Client: The target is a helix-turn-helix transcriptional regulator from Aeromonas: METQANTSPRFIRMKEVCRKTGLAKSSIYDRVNAKTFPQPIRIGDRAVAFVESEVDAWMADIMAASRPQAPAEQTAQRIHKPAAWHGGVCDE

The starting minibinder is: SPPPSRRDEREYTRLVNRLARRVDSGRFSRAEDQTLIWFILDFYDELEAEGIPVARAARRFRRLLRRIA

A model of the two together, with the target as the first chain:
Amino acid sequence: METQANTSPRFIRMKEVCRKTGLAKSSIYDRVNAKTFPQPIRIGDRAVAFVESEVDAWMADIMAASRPQAPAEQTAQRIHKPAAWHGGVCDE
Amino acid sequence: SPPPSRRDEREYTRLVNRLARRVDSGRFSRAEDQTLIWFILDFYDELEAEGIPVARAARRFRRLLRRIA
């Protein structure tokens, strides 16, 4: 989580999340359902969006976990996920 | 593998069928399934904009929503 950003938050739609992460829609909704991906927000009666900074933070976590050349002790001390994605909230 | 439009049609139908199984088995709950409902609604709007017809599955989805209202 970044401290005070210099710009306004950005909401991005599922199509852009797919382009940004390289994941298929099915993968994203599976991960959201399993609470291992940022939870979407409702922006209208029929529309959901994701907060871009949260998707970016998730991607950074994936990159760190996927590259075991990082300092192993400090990486190992990064906790396995609690019940929810660790973007600063653990209460599902 | 199937073309992207057919894959999207299958995926939409799969989401609707997932909700149907949860409703029919008595395991549906608003707290657990609200996100699935949002995804189905959002995905439908995308498919409609791309001209990919999913009318049969969408009709089934609307009937499910009436049952859980």
């Amino acid at each position: 989580m970044e401290t005070q950003a210099n710009t306004s938050p950005r909401f991005i739609r599922m199509k852009e999340v797919c382009r940004k992460t390289g994941l298929a829609k099915s993968s994203i909704y599976d991960r959201v359902n399993a609470k291992t991906f940022p939870q979407p927000i409702r922006i209208g009666d029929r529309a959901v969006a994701f907060v871009e900074s949260e998707v970016d933070a998730w991607m950074a976590d994936i990159m760190a976990a996927s590259r075991p050349q990082a300092p192993a002790e400090q990486t190992a001390q990064r906790i396995h996920k609690p019940a929810a994605w660790h973007g600063g909230v653990c209460d599902e | 593998s199937p073309p992207p439009s057919r894959r999207d049609e299958r995926e939409y139908t799969r989401l609707v069928n997932r909700l149907a199984r949860r409703v029919d088995s008595g395991r549906f709950s608003r707290a657990e399934d609200q996100t699935l409902i949002w995804f189905i609604l959002d995905f439908y709007d995308e498919l409609e904009a791309e001209g990919i017809p999913v009318a049969r599955a969408a009709r089934r989805f609307r009937r499910l929503l009436r049952r859980i209202a």

Consultant: All structures here are computed, and each outcome reflects a prediction model's score for the interface rather than a measurement.

Client: What does tryptophan in place of the binder's Asp42 do?

Consultant: Asp42, on the second helix, forms a salt bridge with target Arg13 and rests against target Val48. The variant is inferior by the score. The model cannot place it reliably, perhaps because a bulky neutral ring replaces the charge that pairs with arginine.

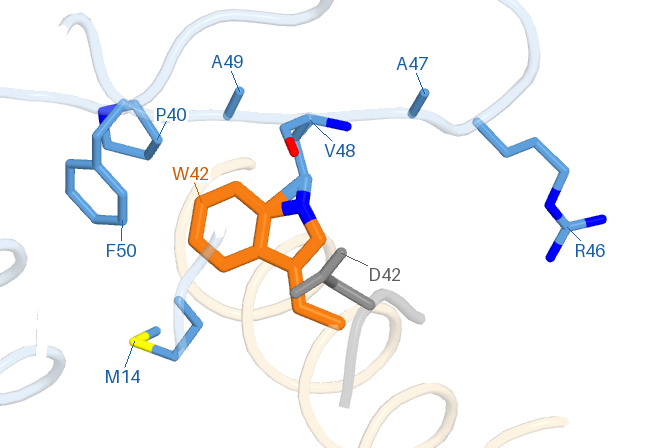
Tryptophan in place of Asp42 near target Arg46 and Val48, with the old side chain gray, the new one orange and target residues blue. These views use one predicted model apiece and draw its polar contacts as dashes; some don't hold up in repeat predictions, and the text doesn't count them.

Client: And tyrosine in place of binder Phe39?

Consultant: Also on the second helix, Phe39 nestles among target Met14, Tyr29, Val32, Pro40, Val48 and Phe50. By the score, tyrosine is inferior. Its docking is uncertain, and I infer that this greasy pocket tolerates a hydroxyl poorly.

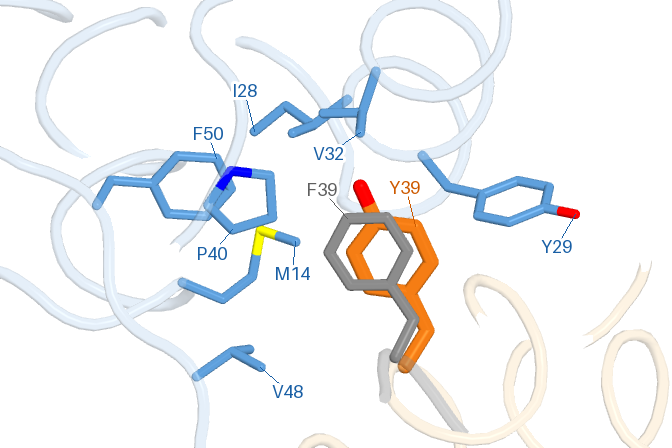
Tyrosine in place of Phe39, near target Met14, Val32 and Phe50.

Client: What about tyrosine in place of Trp38, isoleucine in place of Phe39 and tyrosine in place of Asp42, together?

Consultant: Binder Trp38 lies against target Arg42 and Val48, beside the pocket and salt bridge just described. The combination is far inferior by the score. No dependable arrangement emerges, and the blame cannot be assigned to any one substitution.

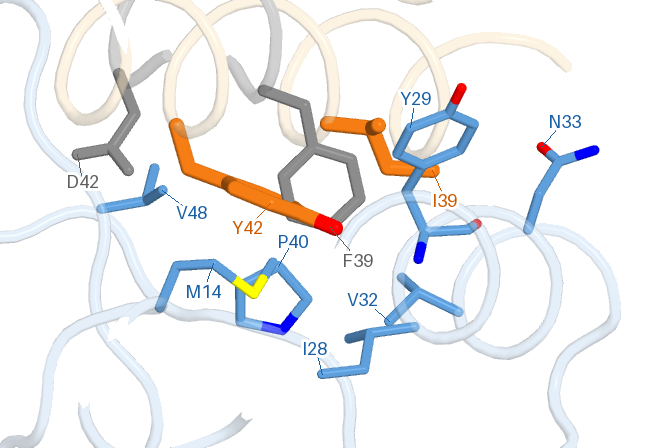
Isoleucine in place of Phe39 and tyrosine in place of Asp42, near target Met14, Tyr29 and Val48.

Client: Next is arginine in place of binder Glu11.

Consultant: Glu11, on the first helix, touches target Ser26 and Tyr29. The score rates this far inferior, and the model loses confidence in the complex. A positive charge may be unwelcome so near target Lys25.

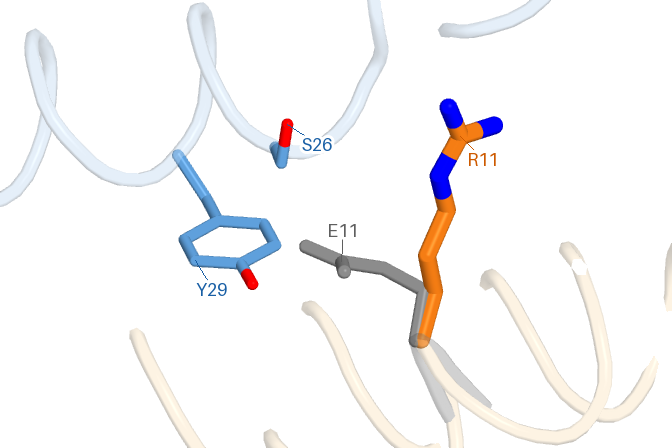
Arginine in place of Glu11, overlaid on the earlier design's pose, near target Ser26 and Tyr29.

Client: How does leucine in place of binder Asp42 fare?

Consultant: It replaces the partner of target Arg13 and Val48, and is inferior by the score. The placement is unreliable. Leucine is about aspartate's length, which suggests that the charge matters beyond size.

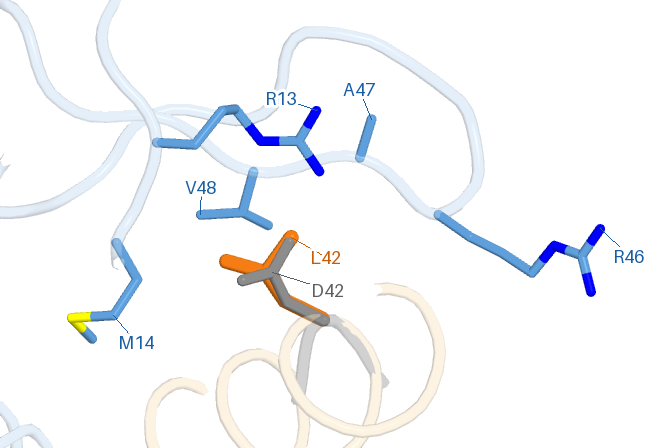
Leucine in place of Asp42, near target Arg13 and Val48.

Client: And alanine in place of binder Asp45?

Consultant: Asp45, on the second helix, leans on target Arg46 and forms a salt bridge with it. Alanine is superior by the score and gives the best design so far. It makes no consistent target contact, so contacts don't explain the gain, but that bridge appears dispensable.

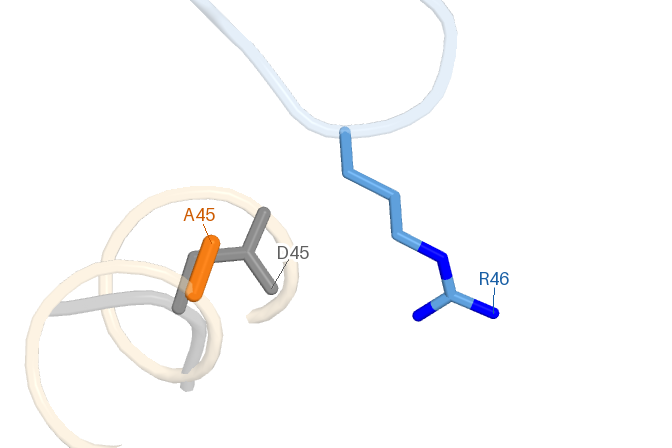
Alanine in place of Asp45, near target Arg46.

Client: With Ala45 kept, what about histidine in place of binder Asp42?

Consultant: Besides pairing with target Arg13, Asp42 now touches target Ala47 and Val48 and hydrogen-bonds to the latter's backbone. This round is far inferior by the score, with no trustworthy docking. Histidine is polar, but probably cannot replace a carboxylate in both bonds.

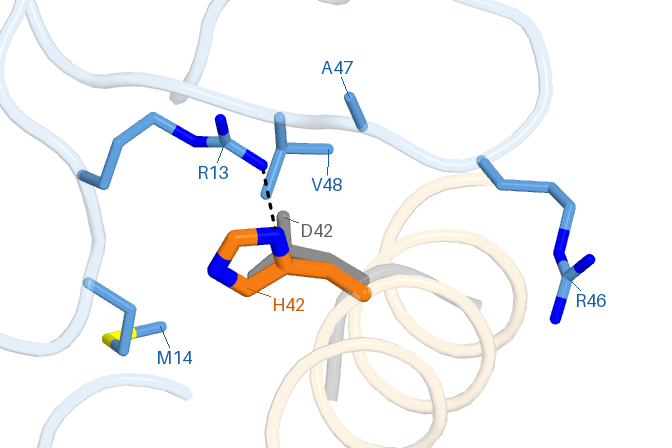
Histidine in place of Asp42, near target Arg13, Ala47 and Val48.

Client: Phenylalanine in place of binder Thr35?

Consultant: Thr35, on the second helix, sits against target Pro40. By the score, the variant is far inferior. The model cannot settle on a complex, possibly because a large ring disturbs the fit at the pocket's rim.

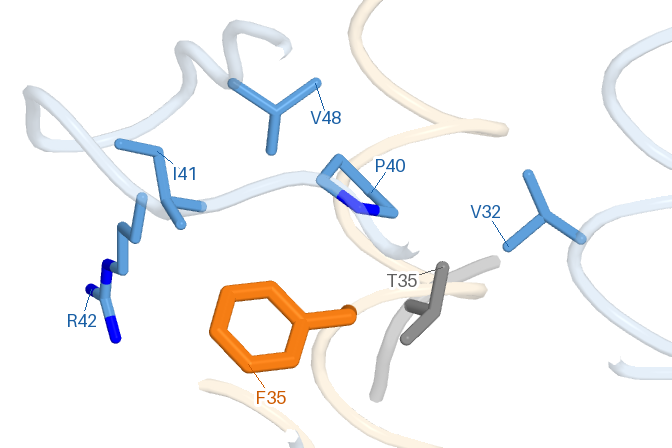
Phenylalanine in place of Thr35, near target Val32 and Pro40.

Client: What about glutamate in place of Leu36 with tyrosine in place of Phe39?

Consultant: Binder Leu36, on the second helix, touches target Tyr29, while Phe39 fills the pocket. The pair is far inferior by the score and cannot be positioned with confidence. Both add polarity near hydrophobic surface, but this round cannot separate their effects.

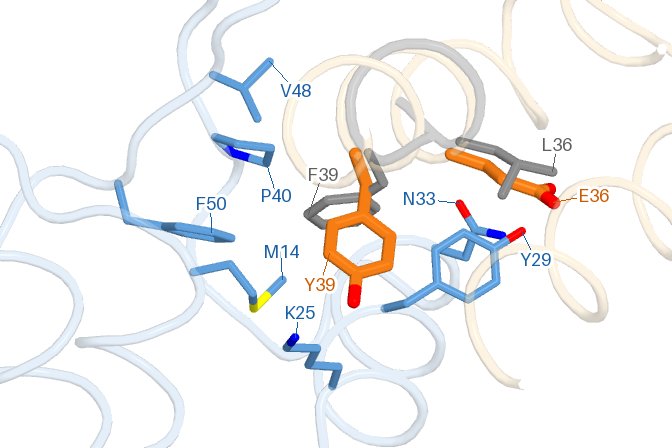
Glutamate in place of Leu36 and tyrosine in place of Phe39, near target Met14, Tyr29 and Phe50.

Client: And tyrosine in place of binder Phe39 alone, now alongside Ala45?

Consultant: Phe39 still occupies the pocket around target Met14 and Phe50. The result is far inferior by the score, again with uncertain docking. The hydroxyl alone seems sufficient to explain the previous loss, leaving glutamate's effect unknown.

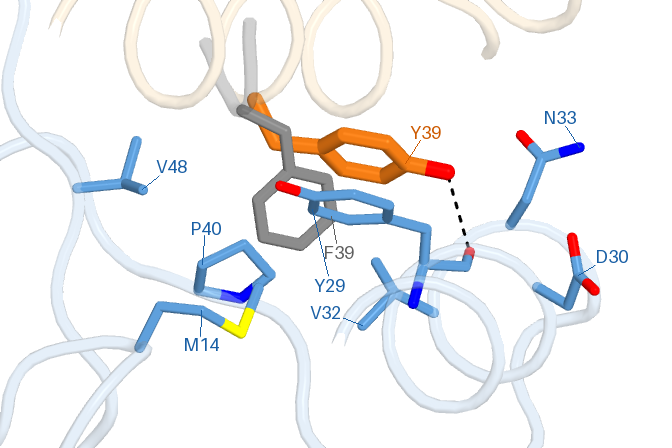
Tyrosine in place of Phe39, near target Met14, Tyr29 and Val48.

Client: What does glycine in place of binder Leu36 do?

Consultant: It removes a side chain resting on target Tyr29. The score finds it superior, making it the best design so far. Gly36 has no lasting target contact, but binder Glu11 gains contact with target Ser26, and binder Arg14 pairs with target Asp30. Less bulk may let the first helix settle differently.

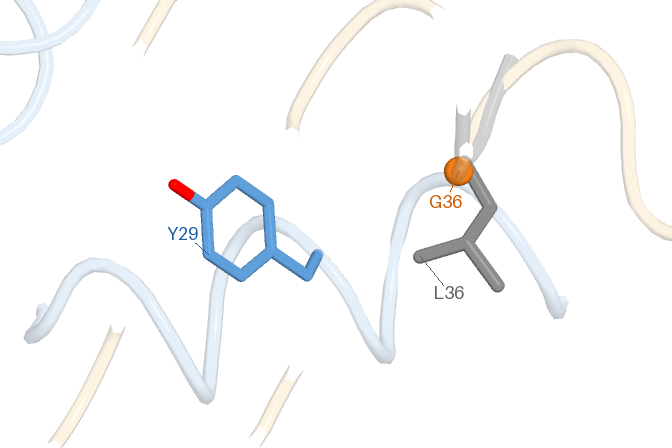
Glycine in place of Leu36, near target Tyr29.

Client: Keeping Gly36, how about proline in place of binder Leu15?

Consultant: Leu15, within the first helix, lies against target Tyr29. Proline is far inferior by the score, and no convincing complex appears. Lacking a backbone amide hydrogen, it probably distorts the helix.

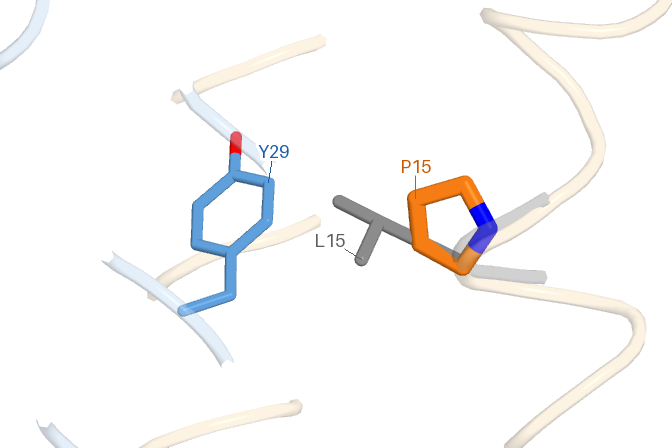
Proline in place of Leu15, overlaid on the earlier design's pose, near target Tyr29.

Client: Glutamate in place of binder Asp8?

Consultant: Asp8, early in the first helix, only grazes target Lys25. By the score, this is inferior. Yet the longer Glu8 forms a salt bridge with that lysine, and binder Glu46 gains contact with target Lys15. The contacts don't account for the loss.

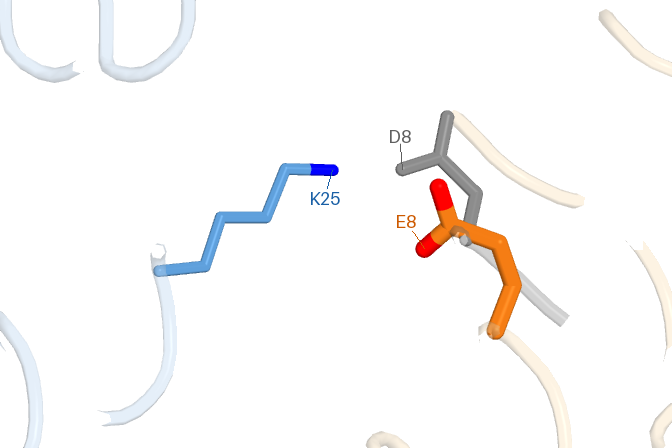
Glutamate in place of Asp8, near target Lys25.

Client: And valine in place of binder Ile52?

Consultant: Ile52 is in a loop and makes no regular target contact. The variant is inferior by the score. Valine makes none either, so the interface offers no explanation.

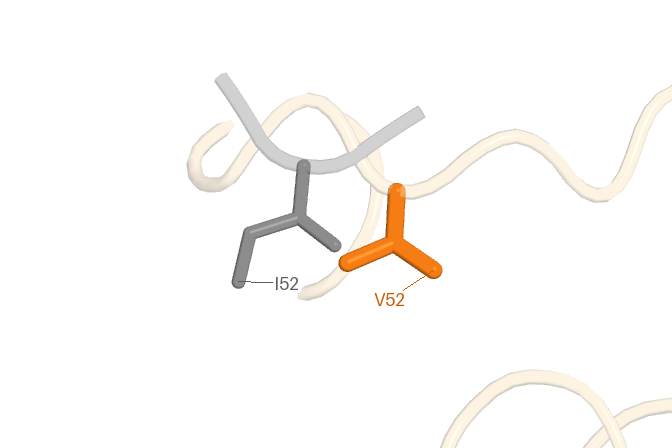
Valine in place of Ile52, with no target residue close enough to draw.

Client: What about isoleucine in place of Leu15, tyrosine in place of Arg18 and aspartate in place of Leu41?

Consultant: Binder Leu15 touches target Tyr29, binder Arg18 on the same helix pairs with target Asp30, and binder Leu41 on the second helix meets target Arg46. The set is far inferior by the score. Its docking is unresolved, and with both helices altered, no single cause stands out.

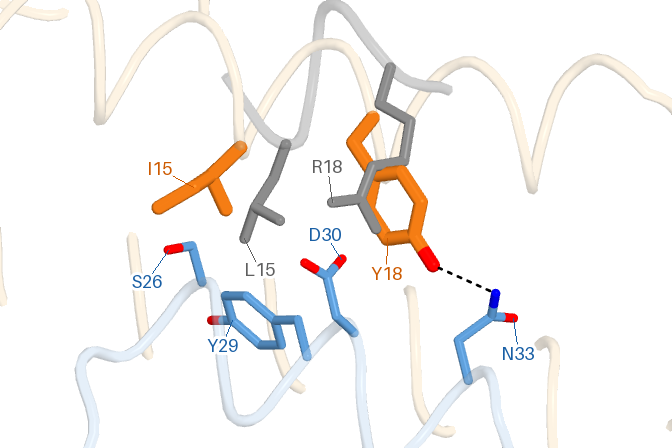
Isoleucine in place of Leu15 and tyrosine in place of Arg18, near target Tyr29 and Asp30.

Client: Methionine in place of Leu19, with isoleucine in place of Phe39?

Consultant: Binder Leu19, on the first helix, has no persistent target contact, whereas Phe39 fills the pocket. Together the substitutions are superior by the score and become the best design so far.

Met19 brushes target Tyr29. Ile39 keeps target Met14, Tyr29, Val32 and Pro40, but not Val48 or Phe50. Binder Ile40 gains target Tyr29, and binder Arg18 packs against target Asp30 as binder Arg14 loses its bridge there. Binder Glu11 trades contact with target Ser26 for a hydrogen bond to target Lys25's backbone. A smaller nonpolar residue seems to suit the pocket, though neither substitution can take sole credit.

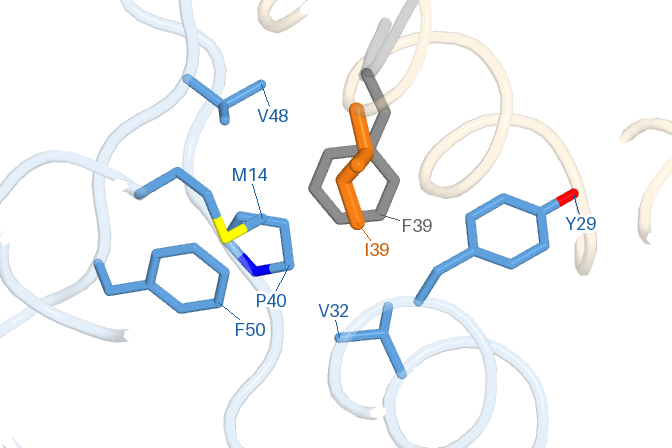
Isoleucine in place of Phe39, near target Met14, Tyr29, Val32 and Pro40.

Client: With both kept, what does tryptophan in place of binder Thr35 do?

Consultant: Thr35 now lightly touches target Val32, Gln39 and Pro40. The score judges tryptophan inferior. It presses on all three, and binder Gly36's backbone hydrogen-bonds to target Asn33. However, binder Trp38 loses target Val48 and binder Ile39 loses target Pro40, so bulk at the rim seems to displace more central contacts.

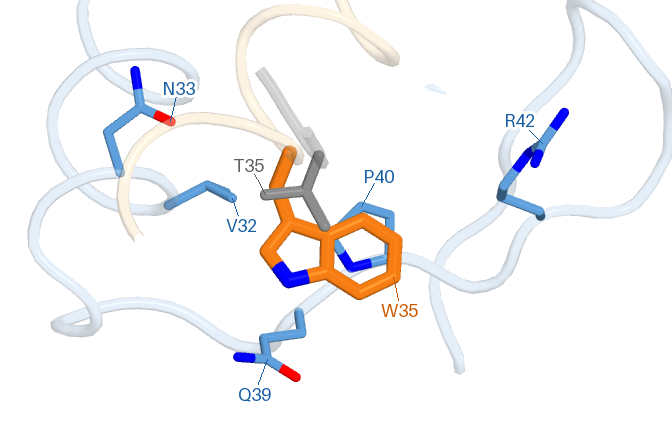
Tryptophan in place of Thr35, near target Val32, Gln39 and Pro40.

Client: And valine in place of Leu15, methionine in place of Arg18 and glycine in place of Ala45?

Consultant: Binder Leu15 contacts target Ser26 and Tyr29. Binder Arg18 lies along target Tyr29 and Asp30, forming a salt bridge with the latter, and binder Ala45 now touches target Arg46. This combination is superior by the score and is the best design so far.

Val15 and Met18 keep the same neighbors without the salt bridge, while Gly45 loses its contact. Binder Glu11 gains a hydrogen bond to target Ser26, and binder Thr35 settles against target Val32. Packing may matter more than charge at position 18, but the three effects are inseparable.

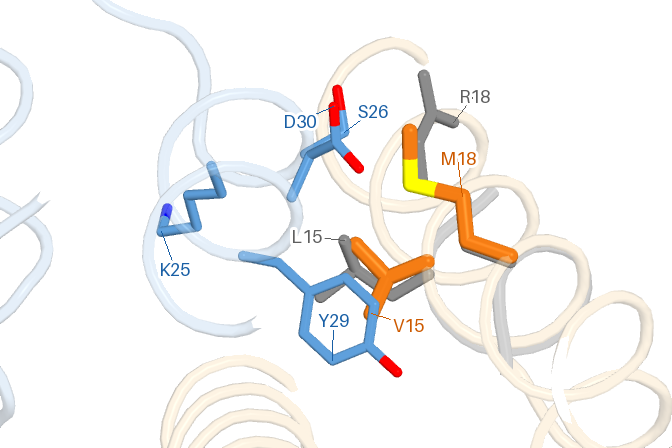
Valine in place of Leu15 and methionine in place of Arg18, near target Ser26, Tyr29 and Asp30.

Client: Carrying those forward, what about glutamate in place of Arg22 and serine in place of Asp42?

Consultant: Binder Arg22, on the first helix, skims target Asn33, and Asp42 still bonds to target Arg13 and Val48's backbone. By the score, the pair is far inferior, with no reliable placement. Losing the carboxylate is the likely cause, given the other substitutions there, though Glu22 may contribute.

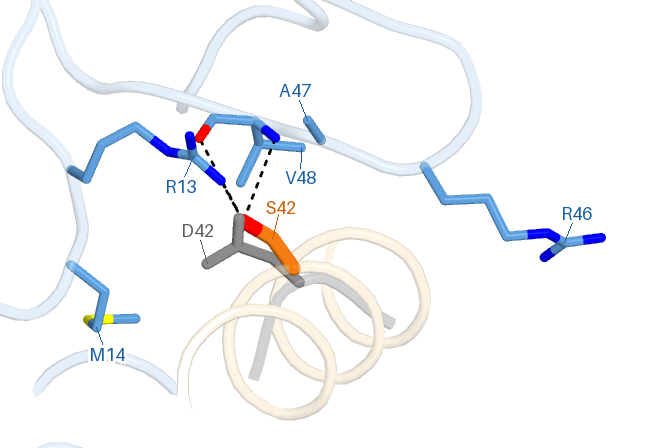
Serine in place of Asp42, near target Arg13, Ala47 and Val48.

Client: Which design is best overall?

Consultant: The one carrying Val15, Met18, Met19, Gly36, Ile39 and Gly45. It is far superior to the start by the score, and its interface is predicted with confidence: SPPPSRRDEREYTRVVNMMARRVDSGRFSRAEDQTGIWIILDFYGELEAEGIPVARAARRFRRLLRRIA

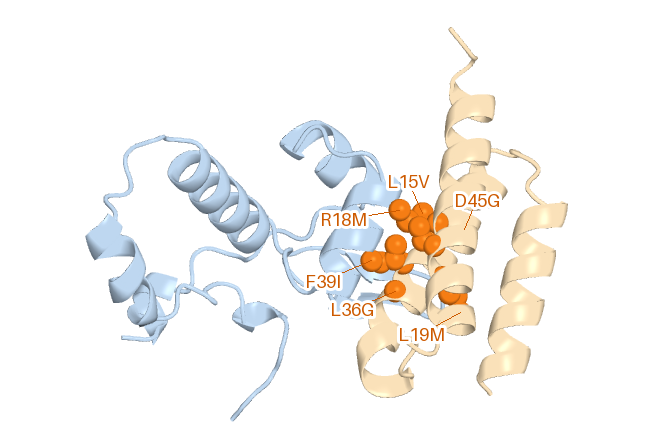
The final complex, with the target pale blue, the binder pale orange and side chains that differ from the start as orange spheres.

Client: What does this target want from a binder?

Consultant: The predictions favor aspartate at binder position 42, engaging target Arg13 and Val48's backbone, and a nonpolar residue at 39, facing target Met14, Tyr29, Val32 and Pro40. On the first helix, they favor Glu11 hydrogen-bonding to target Ser26, with hydrophobic residues at 15 and 18 against target Tyr29. Small residues suit binder positions 35, 36 and 45.

The final model also has binder Trp38 against target Arg42 and Val48, and binder Glu46 and Glu50 pairing with target lysines, though no round tests these individually.

The predictions disfavor replacing binder Asp42, or putting tyrosine at 39, large rings at 35, arginine at 11 or proline at 15. An extra salt bridge does not by itself improve predicted binding.